# A nanobody against the penicillinase repressor

The starting design is a nanobody modelled against a bacterial penicillinase repressor, which it meets with CDR2, CDR3 and part of its framework.

Target: MTEQNISLTNTEWNLMECLWEASPRTGREATDYLQKNVGWTRSTTLTMLRRMTEKGLIRCEEKDGMKVYSPLIMREDAVIKETDDFINRVYKGSVSLMMSAITKKQELTKEEIEALYAILREAEEGKK

Starting nanobody: EVQLVESGGGLVQAGGSLRLSCVASGITSSSKLMAWYRQPPGNERDWVATIASGGTAYADSVKGRFTVSRDNAKNTLYLQMNSLEPEDTATYYCWDLFREIWGQGTLVTVSS

Numbering is sequential along each chain, not an antibody scheme. CDR2 lies against the target's Arg59, on a strand, and Leu72, in a loop. CDR3 reaches from the target's Ile6 to the helix carrying Asp77 and Lys81, while framework Trp47 rests on target residues 54 to 56.

All structures and outcomes here are computer predictions, not laboratory measurements. Each variant is compared with the reference, the best design up to that point. Replaced residues belong to the nanobody, and the partners named for them belong to the target.

## The loops around the target's Leu72 and Asp77

The first variant changes Gly55 to Glu, Phe98 to Asp and Glu100 to Thr. Gly55 grazes Arg59 and Leu72, Phe98 rests on Asp77 and Lys81, and Glu100 bonds to Ser7 and Lys81. Predicted binding is much weaker, and no reliable pose emerges. Putting an acid near the target's Asp77 while removing a salt bridge may contribute.

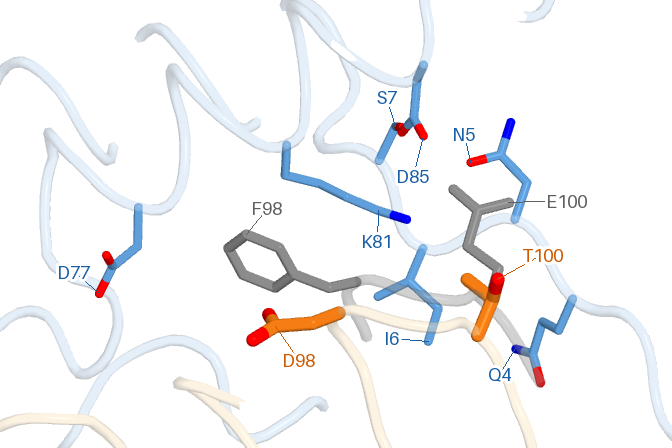
Glu100 to Thr and Phe98 to Asp near target Ser7, Asp77 and Lys81, with old side chains gray, new ones orange and target residues blue. The close-ups each come from a single predicted structure, whose polar contacts are dashed; the text counts only contacts that most of the models share.

Next come Leu33 to Val, Gly54 to Gln and Thr56 to Trp. Leu33 brushes Gly56, Leu57 and Ile73; the backbones of the other two hydrogen-bond to Arg59, and Gly54 also pairs with Leu72's backbone. The variant is predicted to bind more weakly. Gln54 packs on Leu72 and Met74 but lacks both of glycine's bonds, a plausible cost. Trp56 keeps its bond.

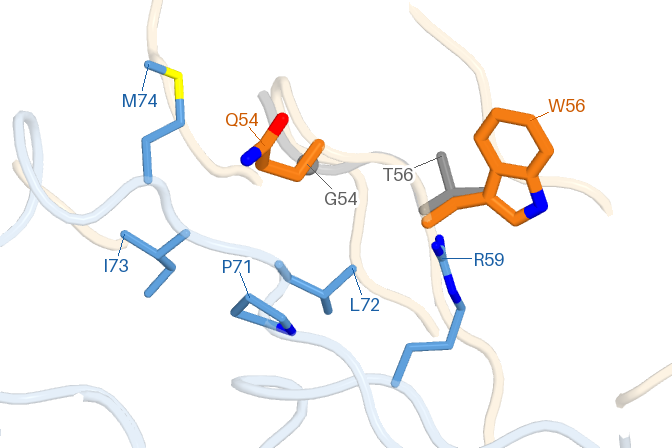
Gly54 to Gln and Thr56 to Trp beside target Arg59, Leu72 and Met74.

Lys32 to Gly, Phe98 to Leu and Glu100 to Asp alter three residues that lie against Asp77 or Lys81. Predicted binding weakens. All three shorter residues only skim the helix, and the Ser7 bond and Lys81 salt bridge disappear, suggesting too little is left to hold it.

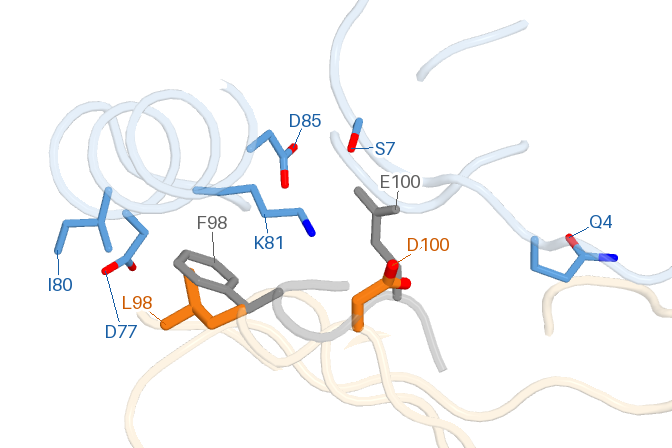
Phe98 to Leu and Glu100 to Asp near target Asp77, Ile80 and Lys81.

Another variant combines Ser31 to Tyr, Lys32 to Gly and Leu97 to Tyr. Ser31 has no lasting partner, Lys32 touches Asp77, and Leu97 sits on Ile6. Predicted binding is stronger, and this becomes the reference. Tyr31 takes over contact with Asp77, and Tyr97 reaches Ile73 and Lys81. Its broad ring may suit the nonpolar surface of isoleucine and the lysine stem, though the replacements are not separated.

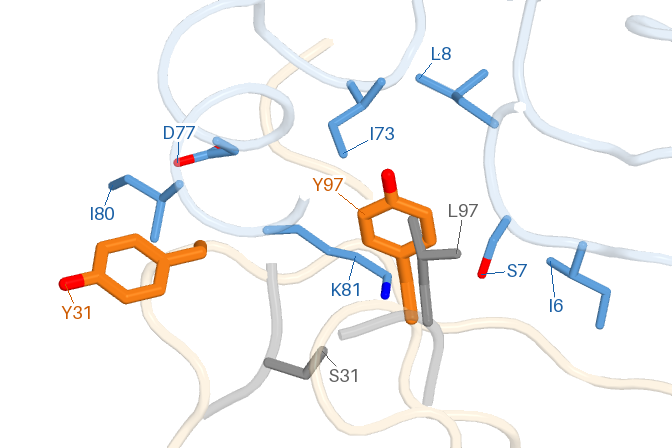
Leu97 to Tyr and Ser31 to Tyr with target Ile6, Ile73, Asp77 and Lys81.

Leu33, now on Ile73, goes to Met, along with Ser53 to Arg and Thr56 to Leu. Ser53 skims Leu72, Met74 and Asp77, while Thr56 has its backbone bond to Arg59. Predicted binding is about the same, so the reference stays. Met33 adds Leu57, and Arg53 packs on Met74 and forms a salt bridge with Asp77. Losing the Arg59 bond and some packing on the target's Ile80 and Ile6 may offset these gains.

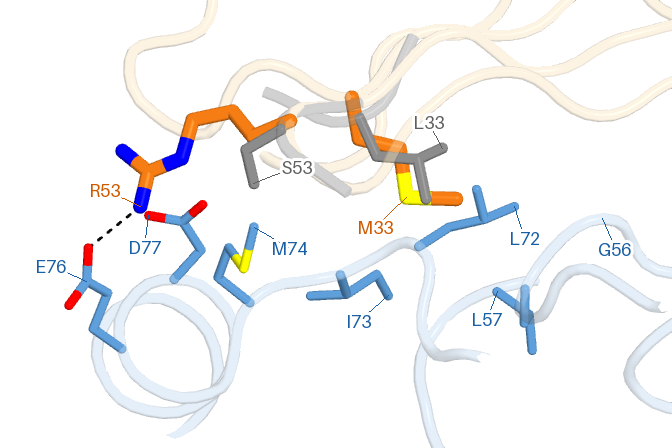
Ser53 to Arg and Leu33 to Met near target Leu57, Ile73, Met74 and Asp77.

The following variant takes Tyr31 to Asp, Leu33 to Tyr, Ala57 to Ile and Tyr97 to Arg. The old residues touch, in turn, Asp77, Ile73, Arg59 with Leu72, and Ile73 with Lys81. Predicted binding falls sharply, with no dependable placement. Arginine may be unwelcome beside the target's Lys81, and isoleucine may crowd alanine's site.

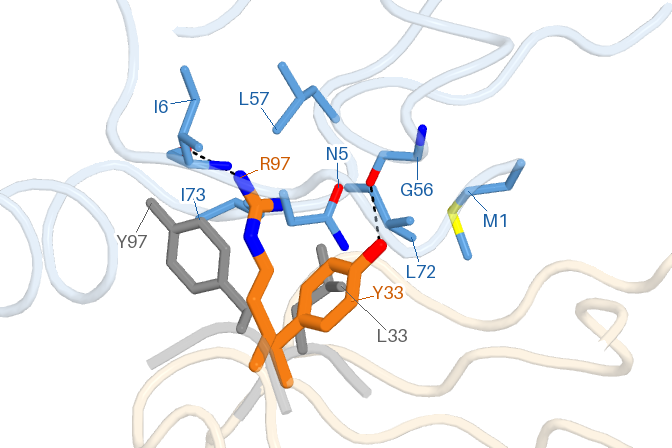
Tyr97 to Arg and Leu33 to Tyr near target Ile6, Leu57 and Ile73.

Gly54 to Arg and Thr56 to Ile alter the residues bonded to Arg59. With them come Tyr97 to Val and Glu100 to Pro, both at positions touching Lys81. Predicted binding is far weaker, and the pose is uncertain. Valine has little reach and proline cannot make a salt bridge, so CDR3 may lose its hold.

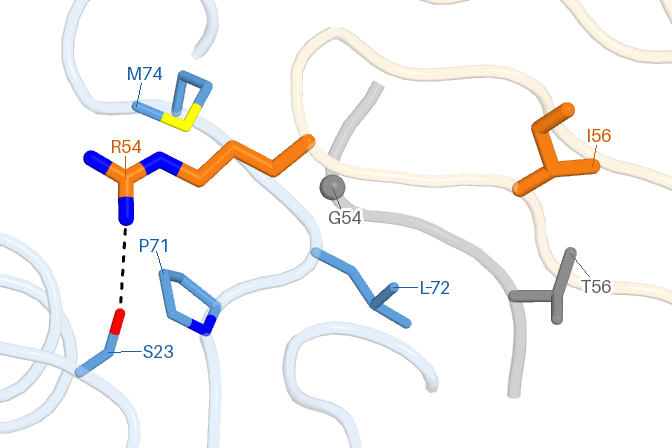
Gly54 to Arg and Thr56 to Ile by target Pro71, Leu72 and Met74.

Tyr31 to Ala, Ala57 to Asp and Tyr97 to Val replace residues resting on Asp77, on Arg59 and Leu72, and on Ile73 and Lys81, respectively. The result is much weaker predicted binding, without a trustworthy pose. Removing two rings and placing charge against the target's Leu72 are both possible causes.

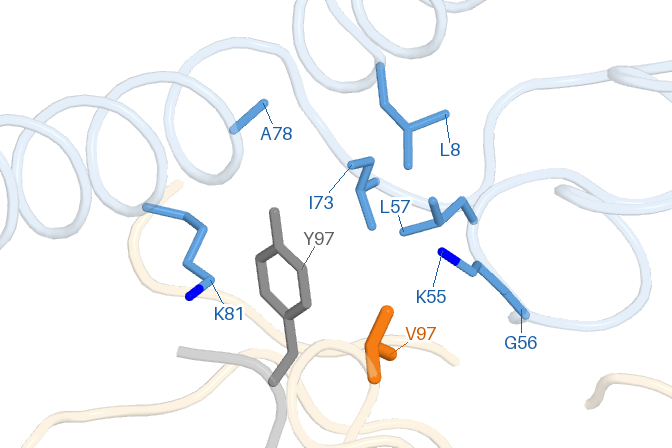
Tyr97 to Val near target Ile73, Ala78 and Lys81.

## CDR3 on the helix, CDR2 on the loop

Leu33 to Phe, Ser53 to Asn and Phe98 to Tyr involve a residue on Ile73, one brushing Met74 and its neighbors, and one on Ile80 and Lys81. Predicted binding is essentially unchanged, as is the reference. Phe33 spreads onto Leu57 and Leu72, Asn53 hydrogen-bonds to Asp77, and Tyr98 keeps the same partners. The contacts do not explain the lack of gain.

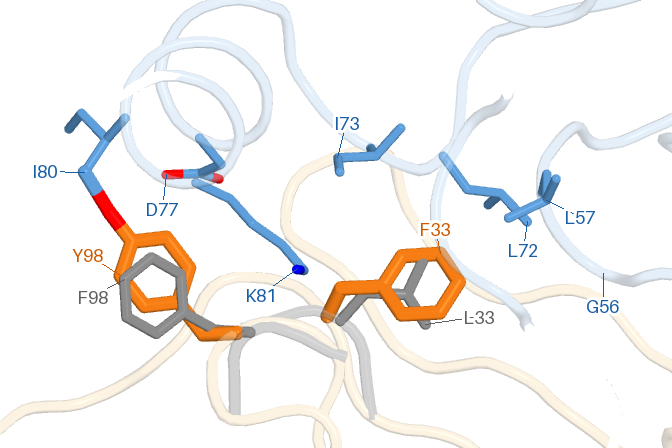
Phe98 to Tyr and Leu33 to Phe with target Leu57, Ile73, Ile80 and Lys81.

Ala52 to Ser now accompanies Phe98 to Leu and Glu100 to Asp. Ala52 touches Leu72, Phe98 covers Ile80 and Lys81, and Glu100 bonds to Ser7 and Lys81 but lies near the like-charged Asp85. Binding is predicted to be stronger, and all three are carried forward. Ser52 hydrogen-bonds to Leu72's backbone, while Gly54's bond there is lost. Leu98 packs on Asp77, Ile80 and Lys81, and Asp100 keeps the salt bridge while avoiding Asp85. The same CDR3 pair appeared in a weaker variant earlier, so its value probably depends on context, perhaps Ser52 or Tyr97, which now also covers Asp77 and Ala78.

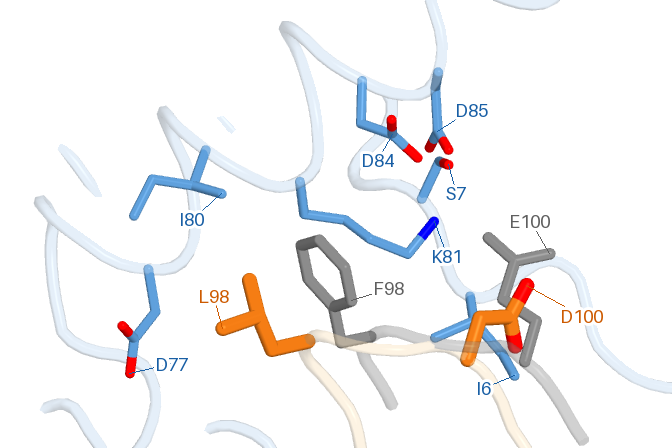
Glu100 to Asp and Phe98 to Leu near target Asp77, Ile80, Lys81 and Asp85.

The next replacements are Thr56 to Asp, Trp95 to Met and Tyr97 to Glu. Thr56 now only grazes Arg59 and Leu72, Trp95 sits on Ile6, and Tyr97 stretches from Ile6 to the helix. Predicted binding drops steeply, leaving no credible pose. Two rings are gone, and glutamate probably suits neither the target's Ile73 nor its Asp77.

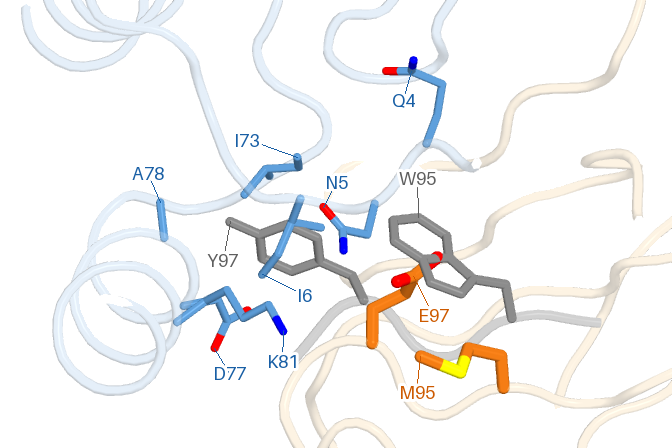
Tyr97 to Glu and Trp95 to Met near target Ile6, Ile73 and Asp77.

Gly32 to Asp, Thr56 to Val and Ala57 to Leu change light contacts with Asp77, Arg59 or Leu72, while Leu98 to His changes a firmer one with the helix. Predicted binding is much weaker, and the nanobody cannot be placed reliably. Asp32 may repel the target's Asp77, or Leu57 may be too bulky.

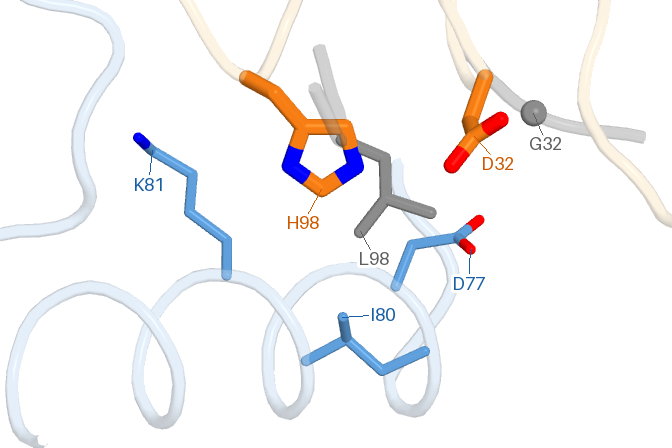
Leu98 to His and Gly32 to Asp beside target Asp77, Ile80 and Lys81.

## The target's Pro71 to Met74 and its N-terminus

One variant brings together Ser30 to Asn, Tyr31 to Asp, Gly54 to Leu and Asp100 to Asn. The first two positions have no steady partner in this reference, Gly54 hovers near Arg59, Pro71, Leu72 and Met74, and Asp100 pairs with Lys81. Predicted binding strengthens, making this the reference. Leu54 packs on Pro71, Leu72 and Met74, a nonpolar patch that should suit it. Asn100 trades the salt bridge for a hydrogen bond to Asn5, and framework Trp102 gains one to Gln4's backbone. Asn30 and Asp31 hold no steady contact, so the gain more likely lies with the other two.

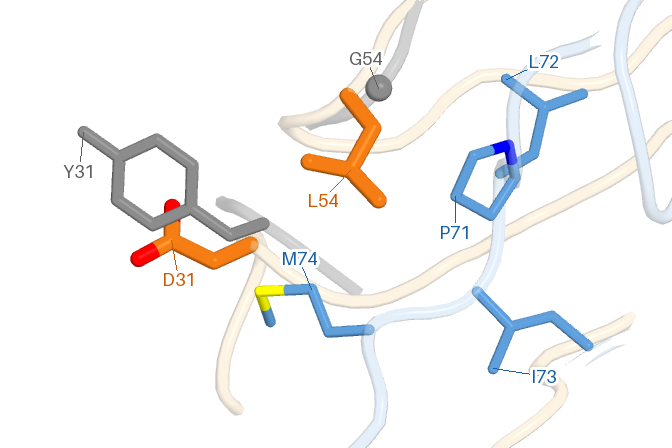
Gly54 to Leu and Tyr31 to Asp, shown with target Pro71, Leu72 and Met74.

Leu54 to Val, Leu98 to Asp and Asn100 to Ser alter the contacts with that patch, the helix and Asn5. Weaker predicted binding follows. Val54 misses Pro71, and Ser100 bonds to Lys81 instead of Asn5. Asp98 gives up packing and sits near Asp77, probably repelling it.

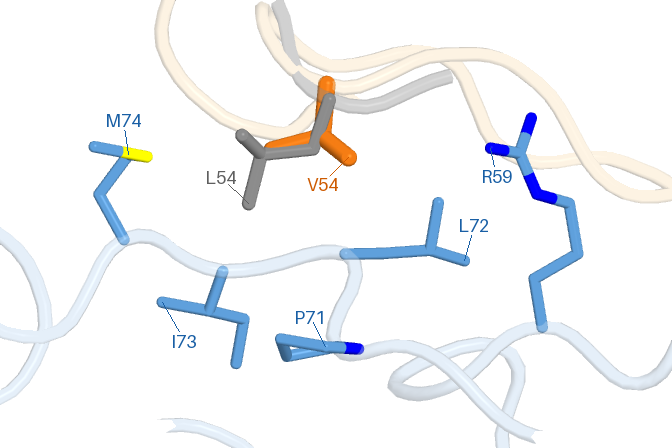
Leu54 to Val by target Pro71, Leu72 and Met74.

Ser29, which has no regular partner, goes to Phe, together with Leu54 to Gly on the patch, Tyr97 to Phe on Ile73 and the helix, and Asn100 to Asp at Asn5. Predicted binding is weaker. Phe29 finds no partner and Phe97 keeps tyrosine's. The likelier costs are Gly54's scant contact and the lost bonds to the target's Asn5 and Gln4, even though Asp100 regains the Lys81 salt bridge.

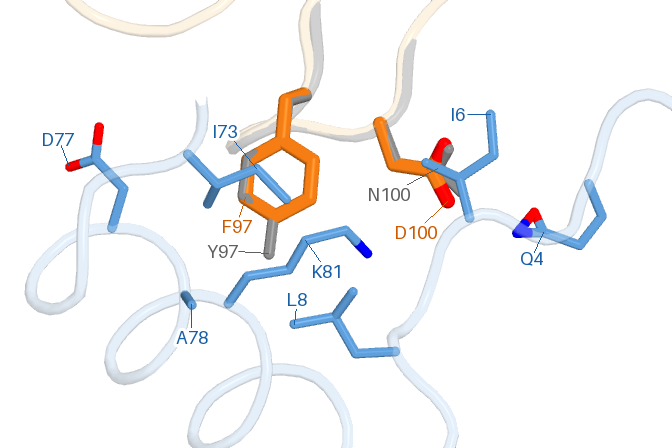
Tyr97 to Phe and Asn100 to Asp near target Gln4, Ile73 and Lys81.

Ser53 to Asn and Gly55 to His replace residues that brush Met74, and Arg59 and Leu72, while Leu98 to Ile replaces one on Asp77, Ile80 and Lys81. The prediction is for weaker binding. Asn53 has no stable partner, and His55 packs on Arg59, Ser70 and Leu72. Ile98 retains only Asp77, so its branching may fit the helix less well.

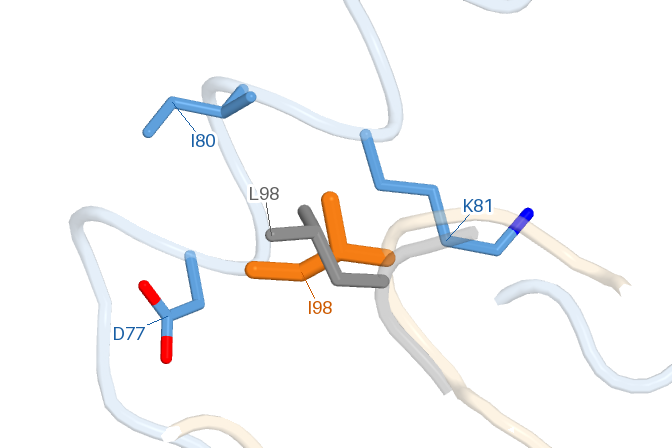
Leu98 to Ile beside target Asp77, Ile80 and Lys81.

Asp31 to Ala, at a position without steady contact, joins Leu54 to Val on the patch and Leu98 to Phe on the helix. Predicted binding declines. Ala31 grazes Asp77, Val54 holds only Leu72, and both Phe98 and Tyr97 lose Asp77. Thinner packing at both sites is a likely explanation.

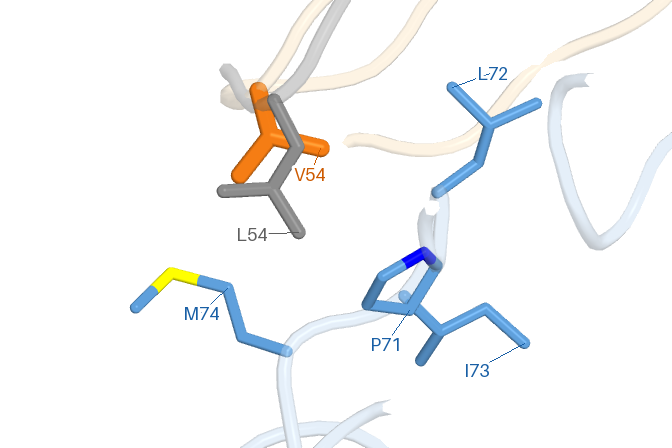
Leu54 to Val with target Pro71, Leu72, Ile73 and Met74.

Leu54 to Val is also paired with Tyr97 to Leu and Asn100 to Asp, changing the residues on the patch, on Ile73 and the helix, and on Asn5. Predicted binding is far weaker. Val54 loses Pro71, Leu97 loses Asp77 and Ala78, and Asp100 pairs with Lys81 but approaches Asp85. The bonds to the target's Asn5 and Gln4 vanish too, and these losses probably add up.

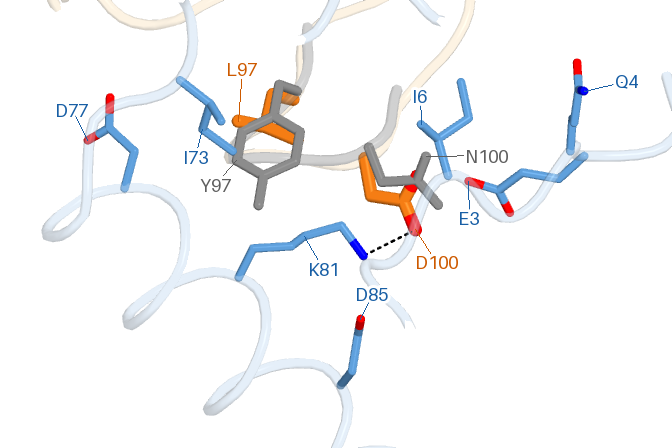
Tyr97 to Leu and Asn100 to Asp near target Ile73, Asp77, Lys81 and Asp85.

Ser53 to Tyr and Gly55 to Glu enlarge residues that skim Met74, and Arg59 and Leu72, while Tyr97 to Leu shrinks the one spanning Ile73 and the helix. Predicted binding is much weaker, with no convincing pose. Crowding in CDR2 and loss of the ring could each contribute.

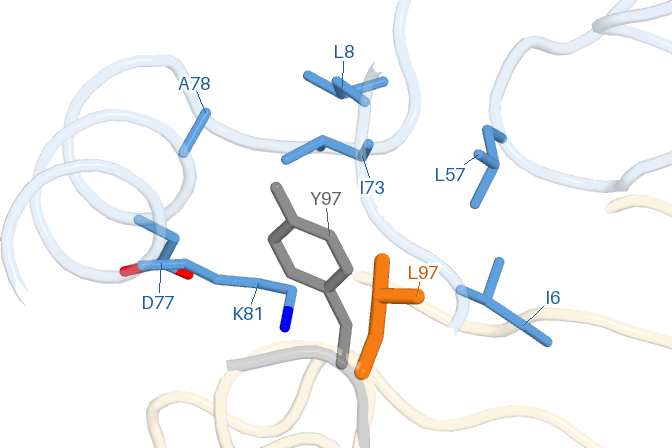
Tyr97 to Leu, with the variant laid onto the reference's pose, near target Ile73, Asp77, Ala78 and Lys81.

## What this target wants

The best design carries Asn30, Asp31, Gly32, Ser52, Leu54, Tyr97, Leu98 and Asn100. Its predicted binding is much stronger than the start's, although confidence in the interface is only moderate.

Final nanobody: EVQLVESGGGLVQAGGSLRLSCVASGITSNDGLMAWYRQPPGNERDWVATISSLGTAYADSVKGRFTVSRDNAKNTLYLQMNSLEPEDTATYYCWDYLRNIWGQGTLVTVSS

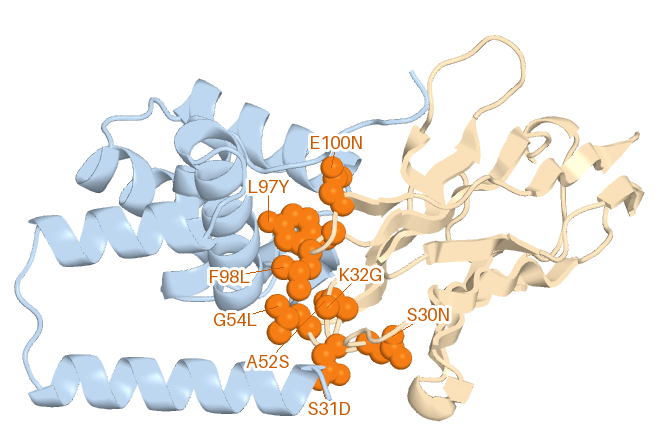
The final complex, with the target pale blue, the nanobody pale orange and side chains that differ from the start as orange spheres.

Because replacements always come in groups, preferences at single positions are inferences. The predictions favor an aromatic ring at nanobody position 97, with tyrosine best supported, spanning the target's Ile73, Asp77, Ala78 and Lys81. Beside it, Leu98 covers the helix. In CDR2, they favor Leu54 on the Pro71, Leu72 and Met74 patch, with Ser52 bonded to Leu72's backbone. At position 100, a neutral asparagine bonded to Asn5 appears preferable to an acid paired with Lys81. Trp47 on target residues 54 to 56, Thr50 bonded to Gly56, and Trp95 on Ile6 are retained from the start.

The predictions argue against smaller or charged residues at 97, aspartate at 98, valine at 54, and anything larger than Gly55 or Ala57. Extra contacts from positions 33 and 53 come with no net predicted gain.